Interviewer: How does a binder cover a surface where aromatic and aliphatic side chains lie among charged and polar ones?

Designer: It has to bury the greasy parts without stranding polar groups away from water or a partner. That is the problem on this target, a YafQ family toxin of a type II toxin-antitoxin system from Gammaproteobacteria. The structures and binding effects discussed here are all computed, and none has been checked by experiment.

Interviewer: The target sequence is: MAKGSKKNSKGKDAPKRPAELLPRKLDYTSQFARSWERYNKAGRYDLSQIREVCQYLVWRMPLPAQYRDHELAGKPWMGHRELHLDGDFLLVYQRNEEKNLIMLIDIGTHSELFG

The starting design, a 94-residue minibinder, is: MTEEQLLDAYYILANLHIVLPLKVLDYGGKEGKEAKKEAEKLLKKAEKLLEKKDVKGIIKAIEDFVDNSPFTAMKPELKEVAEQFKEADDAINN

Backbone model:
């Protein structure tokens, strides 16, 4: 069973997608790519959790509460969101509703991202 | 194909939009730039095929990429997406 079609597909406990909305697109910044490469090379972080989060965001499903997804405030983070991954890592991203797009901005610890 | 089936296919296509960009990041350097370029070609081709409602064409495009691409780390996830499209195609034809 794929994550996007978990459980029985014919209307029982299937993931709840908007019936009329297309899925969002996904892209990432150069900053995200550099951080991904650094953490992937270090081997301390299993990046599969980011794919799971991306599926929720792209499929327009509510994120599980454990991710503590929320808006960031203040400059320069206005319009950005963060959520919490295992290992005290954070994902910073934007939802661009005009472009129907999730933009991955960066990953890292709180001190690395916010100082 | 119903509107619901078409929407389901767009959601399956979104799994390519998740898998390919992230797996490209595993390559790095010059190889990563080539992987990104080839991944973007597949994504664009699949998008155009879905606009034509050609689910069998998408399956073939993914399978051709898996068979011919040097980027072996992507293959398990791409095969998984191809299977999702095959299940959708079976539902459309039944």
């Amino acid at each position: 069973m794929a994550k996007g079609s978990k459980k029985n597909s014919k209307g029982k406990d299937a993931p709840k997608r908007p019936a009329e909305l297309l899925p969002r697109k996904l892209d990432y910044t150069s900053q995200f790519a550099r951080s991904w490469e650094r953490y992937n090379k270090a081997g301390r972080y299993d990046l599969s959790q980011i794919r799971e989060v991306c599926q929720y965001l792209v499929w327009r499903m509510p994120l599980p509460a454990q991710y503590r997804d929320h808006e960031l405030a203040g400059k320069p983070w206005m319009g950005h969101r963060e959520l919490h991954l295992d290992g005290d890592f954070l994902l910073v991203y934007q939802r661009n509703e005009e472009k129907n797009l999730i933009m991955l901005i960066d990953i890292g610890t709180h001190s690395e991202l916010f100082g | 194909m119903t509107e619901e089936q078409l929407l389901d296919a767009y959601y399956i296509l979104a799994n390519l939009h998740i898998v390919l960009p992230l797996k490209v990041l595993d390559y790095g350097g010059k190889e990563g730039k080539e992987a990104k370029k080839e991944a973007e070609k597949l994504l664009k081709k699949a998008e155009k095929l879905l606009e034509k409602k050609d689910v069998k064409g998408i399956i073939k495009a993914i399978e051709d990429f898996v068979d011919n691409s040097p980027f072996t780390a992507m293959k398990p996830e791409l095969k998984e997406v191809a299977e999702q499209f095959k299940e959708a195609d079976d539902a459309i034809n039944n």

Each trial alters the best binder so far, which we call the reference. Is Leu22Val beneficial, detrimental, or neutral?

Designer: Detrimental, by prediction. In the binder's first helix, Leu22 rests against target Phe32, Trp36 and Arg51. The shorter valine only grazes Trp36 and Arg51, and binder Ile18 loses its contact with target Leu26. Leucine's reach seems to matter, and it stays.

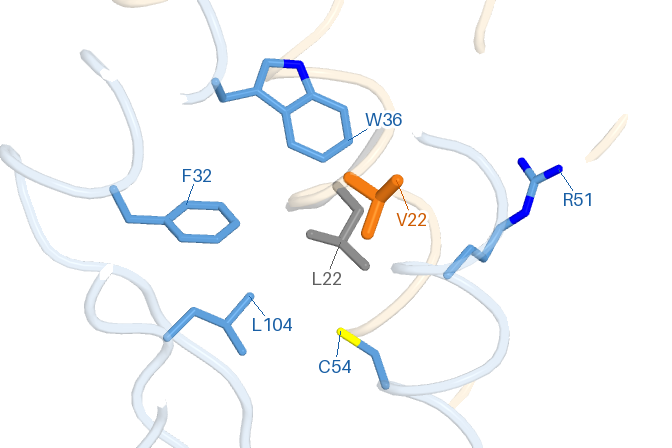
Leu22Val, with the old side chain in gray, the new one in orange, and target residues including Phe32, Trp36 and Arg51 in blue. Dashes in these pictures mark polar contacts in a single prediction; the description keeps to bonds found in a majority of the models.

Interviewer: What does Gly28Ser do to the interaction with the target?

Designer: It tightens the predicted interaction and enters the reference. This binder loop position only brushes target Glu37 with either residue, so the contacts don't explain the gain. Serine may restrain a loop that glycine leaves flexible.

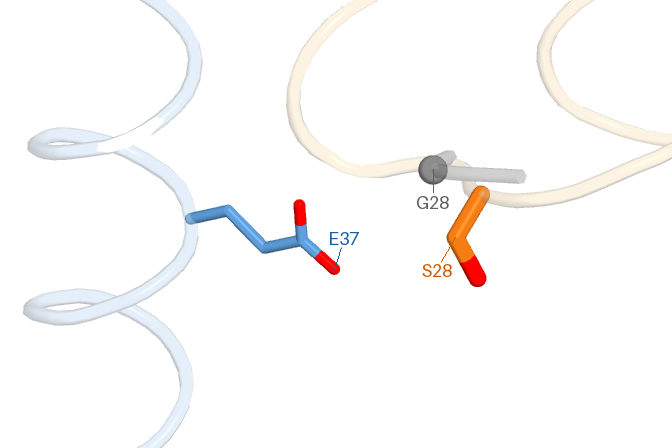
Gly28Ser beside target Glu37.

Interviewer: What is the net effect on binding of His17Glu?

Designer: No net effect is predicted, so histidine stays. From the first helix, it lightly touches target Leu26. Glutamate also skims target Lys25, but the opposite charges form no salt bridge, which suggests a peripheral position.

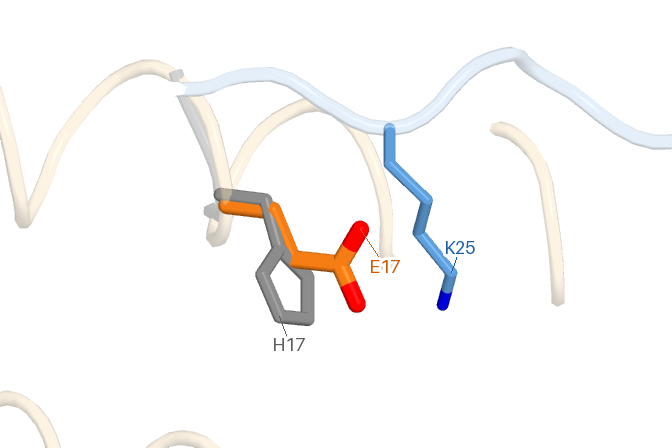
His17Glu beside target Lys25.

Interviewer: Would ordering Asn15Ala give me a better binder than I have now?

Designer: No, a far worse one is expected. Asn15, in the binder's first helix, lies against target Trp59 and hydrogen-bonds to it. Alanine has no polar side chain and keeps no stable contact. Nearby packing also rearranges, with binder Ile18 losing target Leu26.

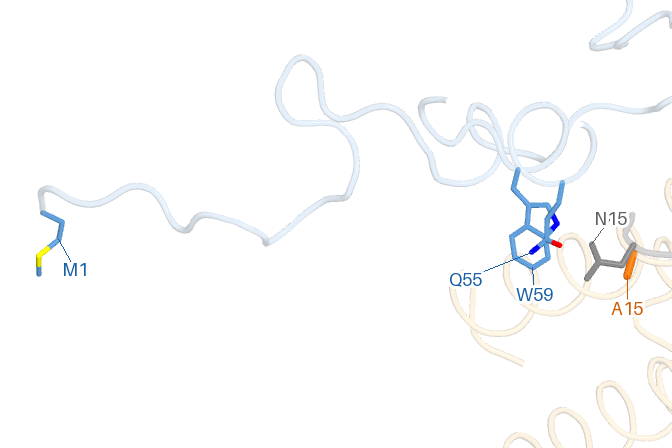
Asn15Ala with target Gln55 and Trp59.

Interviewer: Say we engineer in Tyr10Met+Glu77Tyr. Gain, loss, or no real change?

Designer: A large predicted loss. Binder Tyr10, in the first helix, leans on target Leu22, which methionine hardly reaches. Binder Glu77, in the fourth helix, has packing and a salt bridge with target Arg51, and tyrosine keeps neither. The binder shifts, and its Leu7 comes away from the target. Losing the charge pair is a plausible cause, but this trial cannot separate the substitutions.

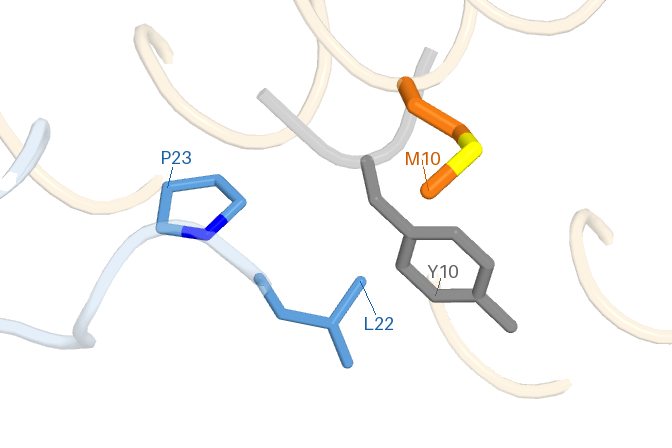
Tyr10Met with target Leu22 and Pro23.

Interviewer: Choose a label for Asn15Arg: beneficial, detrimental, or neutral.

Designer: Strongly detrimental in the model. Arginine can donate hydrogen bonds, yet it loses asparagine's bond and packing with target Trp59 and finds no lasting partner. Binder Glu77 also stops packing against target Arg51. A long cation apparently cannot stand in for a compact amide.

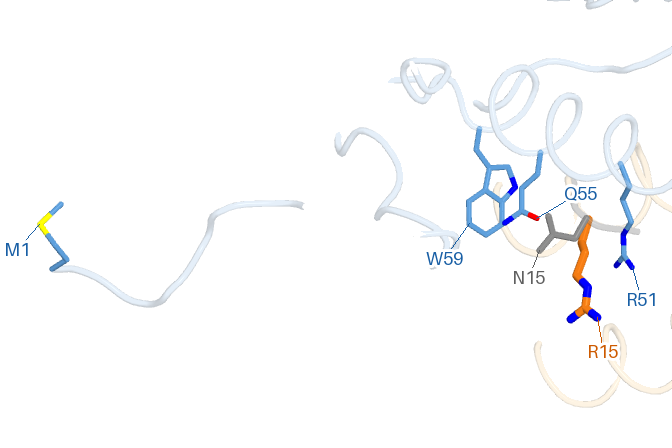
Asn15Arg with target Arg51, Gln55 and Trp59.

Interviewer: How does Leu7Trp affect the interaction?

Designer: It loosens the predicted interaction greatly. Early in the first helix, binder Leu7 sits against the target loop at Ala19, Glu20 and Leu22. Tryptophan keeps those and adds target Leu21, but binder Tyr11 loses its packing on that residue, and binder Glu77 its packing on target Arg51. The bulky ring may disturb the surrounding fit, so touching more residues need not help.

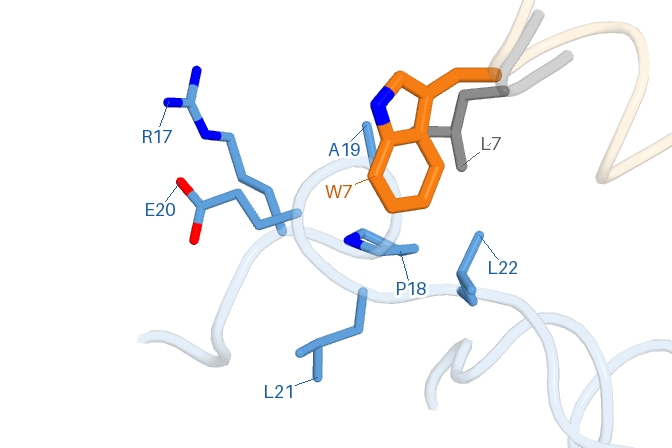
Leu7Trp with target residues Arg17 through Leu22.

Interviewer: What is the net effect when the reference takes Ser28Asn?

Designer: No net effect on computed binding, and serine stays. Both small polar side chains make only glancing contact with target Glu37, so the amide seems to offer this binder loop nothing extra.

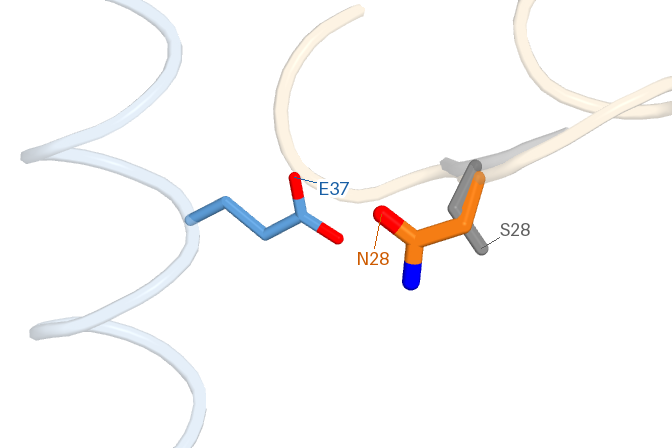
Ser28Asn beside target Glu37.

Interviewer: Would I get a better binder by ordering Tyr10Lys+Ala91Glu?

Designer: Yes, a better one is predicted, and both substitutions join Ser28 in the reference. Lysine trades tyrosine's packing against target Leu22 for light contact with target Leu22 and Pro23. Binder position 91, in the fourth helix, has no persistent target contact before or after. The contacts don't account for the gain, and neither substitution can take the credit alone.

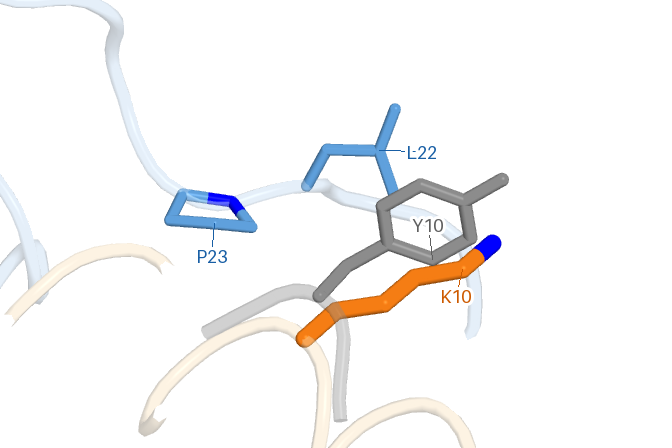
Tyr10Lys with target Leu22 and Pro23.

Interviewer: Suppose we introduce Asp26Gln. Gain, loss, or no real change?

Designer: A large loss in modelled binding. Late in the first helix, binder Asp26 hydrogen-bonds to target Trp36 and Asn40. Glutamine holds neither, and closer packing of binder Ser28 against target Glu37 doesn't compensate. The short carboxylate is probably well placed to accept bonds from the indole and amide NH groups.

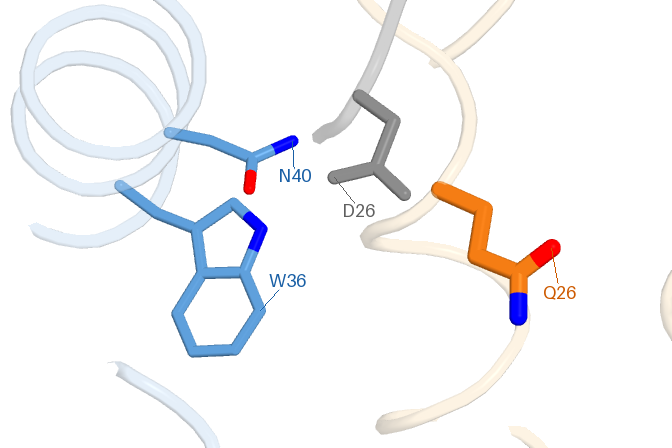
Asp26Gln with target Trp36 and Asn40.

Interviewer: Is Asn15Met beneficial, detrimental, or neutral?

Designer: Highly detrimental, as predicted. Methionine gives up the hydrogen bond and packing with target Trp59 and merely brushes target Arg51. The binder moves, and its Tyr11 loses the bond to the target's Leu21 backbone along with packing on target Leu22 and Pro23. Taken with alanine and arginine, this suggests the position needs asparagine's size and polarity together.

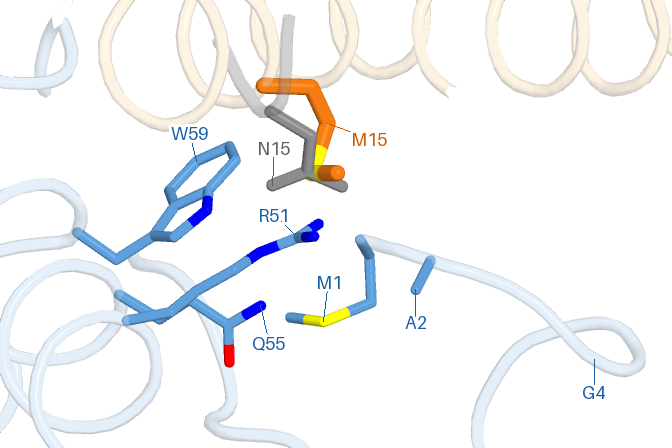
Asn15Met with target Arg51, Gln55 and Trp59.

Interviewer: What does Leu43Tyr+Glu77Asp do to the interaction?

Designer: It loosens the modelled interaction. Binder position 43, in the second helix, has no regular target contact with either side chain. Aspartate at binder position 77 preserves the salt bridge to target Arg51 and adds packing against it. Nothing in those contacts explains the loss.

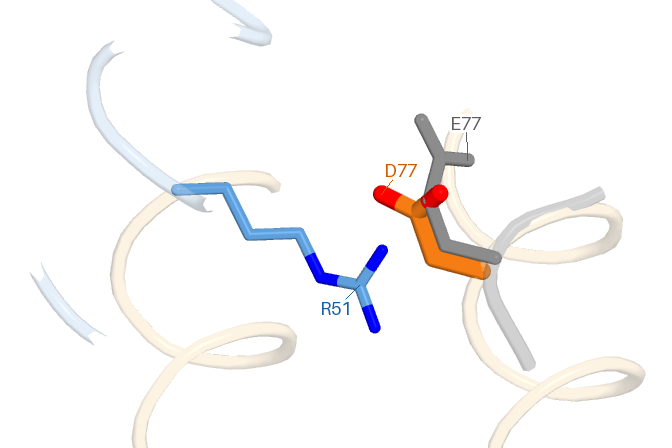
Glu77Asp beside target Arg51.

Interviewer: And the net effect of Glu77Asp alone?

Designer: No net effect is predicted, so glutamate stays. Aspartate again pairs with and packs against target Arg51, which binder Val19 now contacts too. Either acid seems to serve. That points to Leu43Tyr as the liability in the previous trial, perhaps because the larger ring disturbs the binder's own packing.

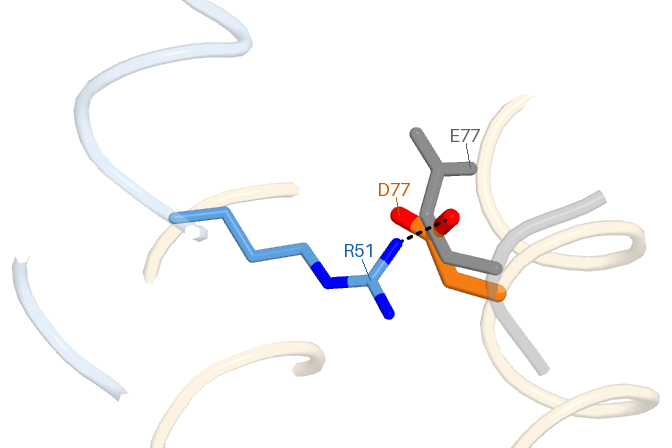
Glu77Asp with target Arg51.

Interviewer: Would ordering Glu4Lys improve on my current binder?

Designer: No, an equivalent binder is expected, and the reference stands. Near the start of the first helix, glutamate grazes target Asn8, while lysine settles on no partner. This edge of the interface appears indifferent to the charge reversal.

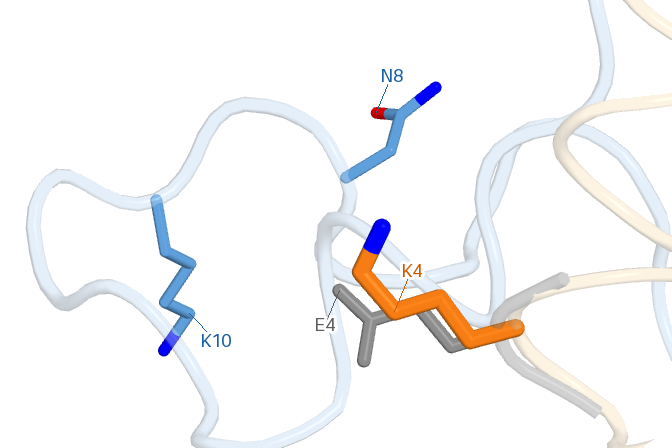
Glu4Lys with target Asn8 and Lys10.

Interviewer: Say we build in Leu22Tyr+Asp26Tyr. Gain, loss, or no real change?

Designer: A predicted loss. Binder Tyr22 gives up leucine's contact with target Phe32, but lies against target Trp36, Ile50 and Arg51 and hydrogen-bonds to Trp36 and the target's Leu47 backbone. Binder Tyr26 rests on Trp36, without aspartate's bonds to it and target Asn40. The new contacts apparently don't repay the old, though neither substitution is isolated here.

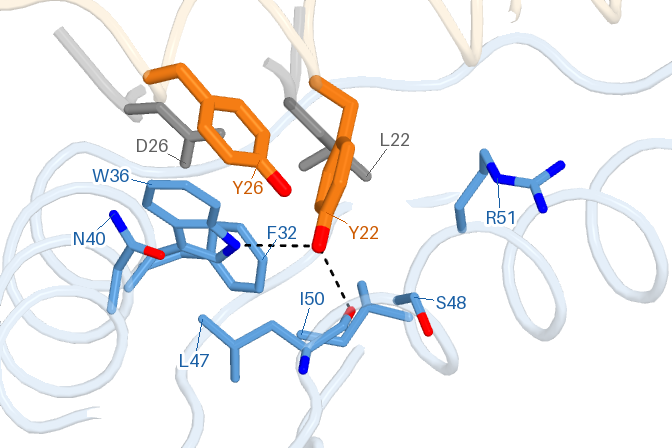
Leu22Tyr+Asp26Tyr with target Phe32, Trp36, Asn40, Leu47, Ile50 and Arg51.

Interviewer: Which label fits Leu7Arg+Glu87Met: beneficial, detrimental, or neutral?

Designer: Detrimental by a wide predicted margin. In the current reference, binder Leu7 rests against target Leu22, and arginine exchanges that for a salt bridge to target Glu20. Binder position 87, in the fourth helix, holds no target contact either way. A charge pair may be a poor replacement for nonpolar packing here, although Glu87Met could also contribute.

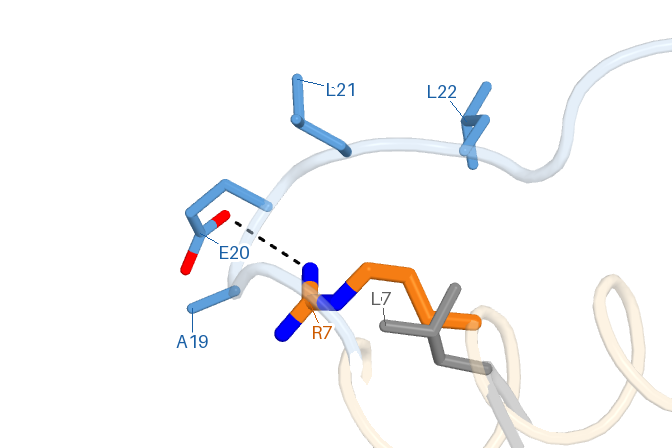
Leu7Arg with target Ala19, Glu20, Leu21 and Leu22.

Interviewer: What does Glu80Lys do to the interaction?

Designer: Nothing notable; the predicted interaction holds, and glutamate stays. Neither side chain at this fourth-helix position engages the target consistently, which is probably why reversing its charge matters little.

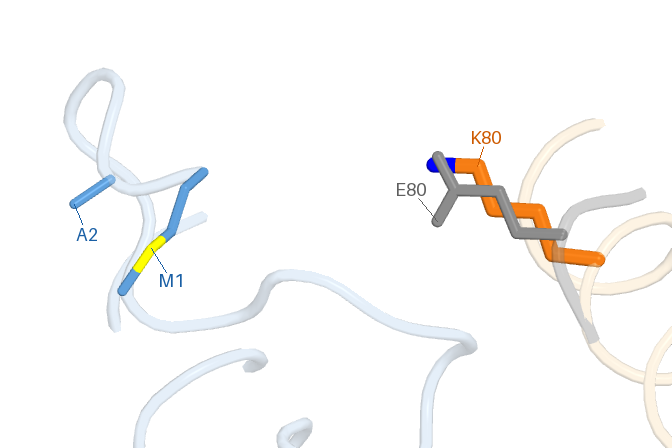
Glu80Lys with target Met1 and Ala2.

Interviewer: Which design comes out best overall?

Designer: The one carrying Tyr10Lys+Gly28Ser+Ala91Glu, with this sequence: MTEEQLLDAKYILANLHIVLPLKVLDYSGKEGKEAKKEAEKLLKKAEKLLEKKDVKGIIKAIEDFVDNSPFTAMKPELKEVAEQFKEADDEINN

It is predicted to bind far better than the start, and its interface is modelled with confidence. None of its substitutions makes a close target contact, so their benefit may be indirect.

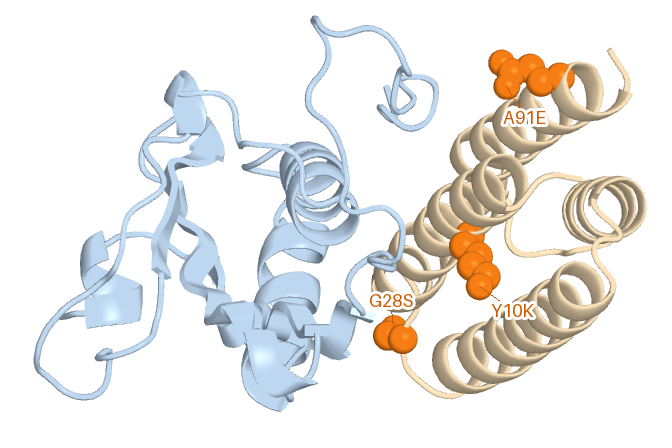
The final complex, with the target in pale blue, the binder in pale orange, and Tyr10Lys+Gly28Ser+Ala91Glu as orange spheres.

Interviewer: So what does this target want from a binder?

Designer: The predictions favor a first helix that combines nonpolar packing with short, well-placed polar side chains. Binder Leu7, Tyr11 and Ala14 cover the target loop around Leu22 and Pro23, with Tyr11 also bonding to the target's Leu21 backbone. Binder Ile18 meets target Leu26, Cys54, Gln55 and Val58, while binder Leu22 and Leu25 cover target Phe32 and Trp36. The case for binder positions 11, 14, 18 and 25 rests on modelled contacts alone.

For polar partners, the predictions favor binder Asn15 at target Trp59, binder Asp26 at target Trp36 and Asn40, and either acid at binder position 77 facing target Arg51. Serine or asparagine suits the binder's loop position 28. They argue against shortening binder Leu22, enlarging binder Leu7 to tryptophan, or replacing Asn15 or Asp26, and, less certainly, against putting arginine at binder position 7 or tyrosine at 43.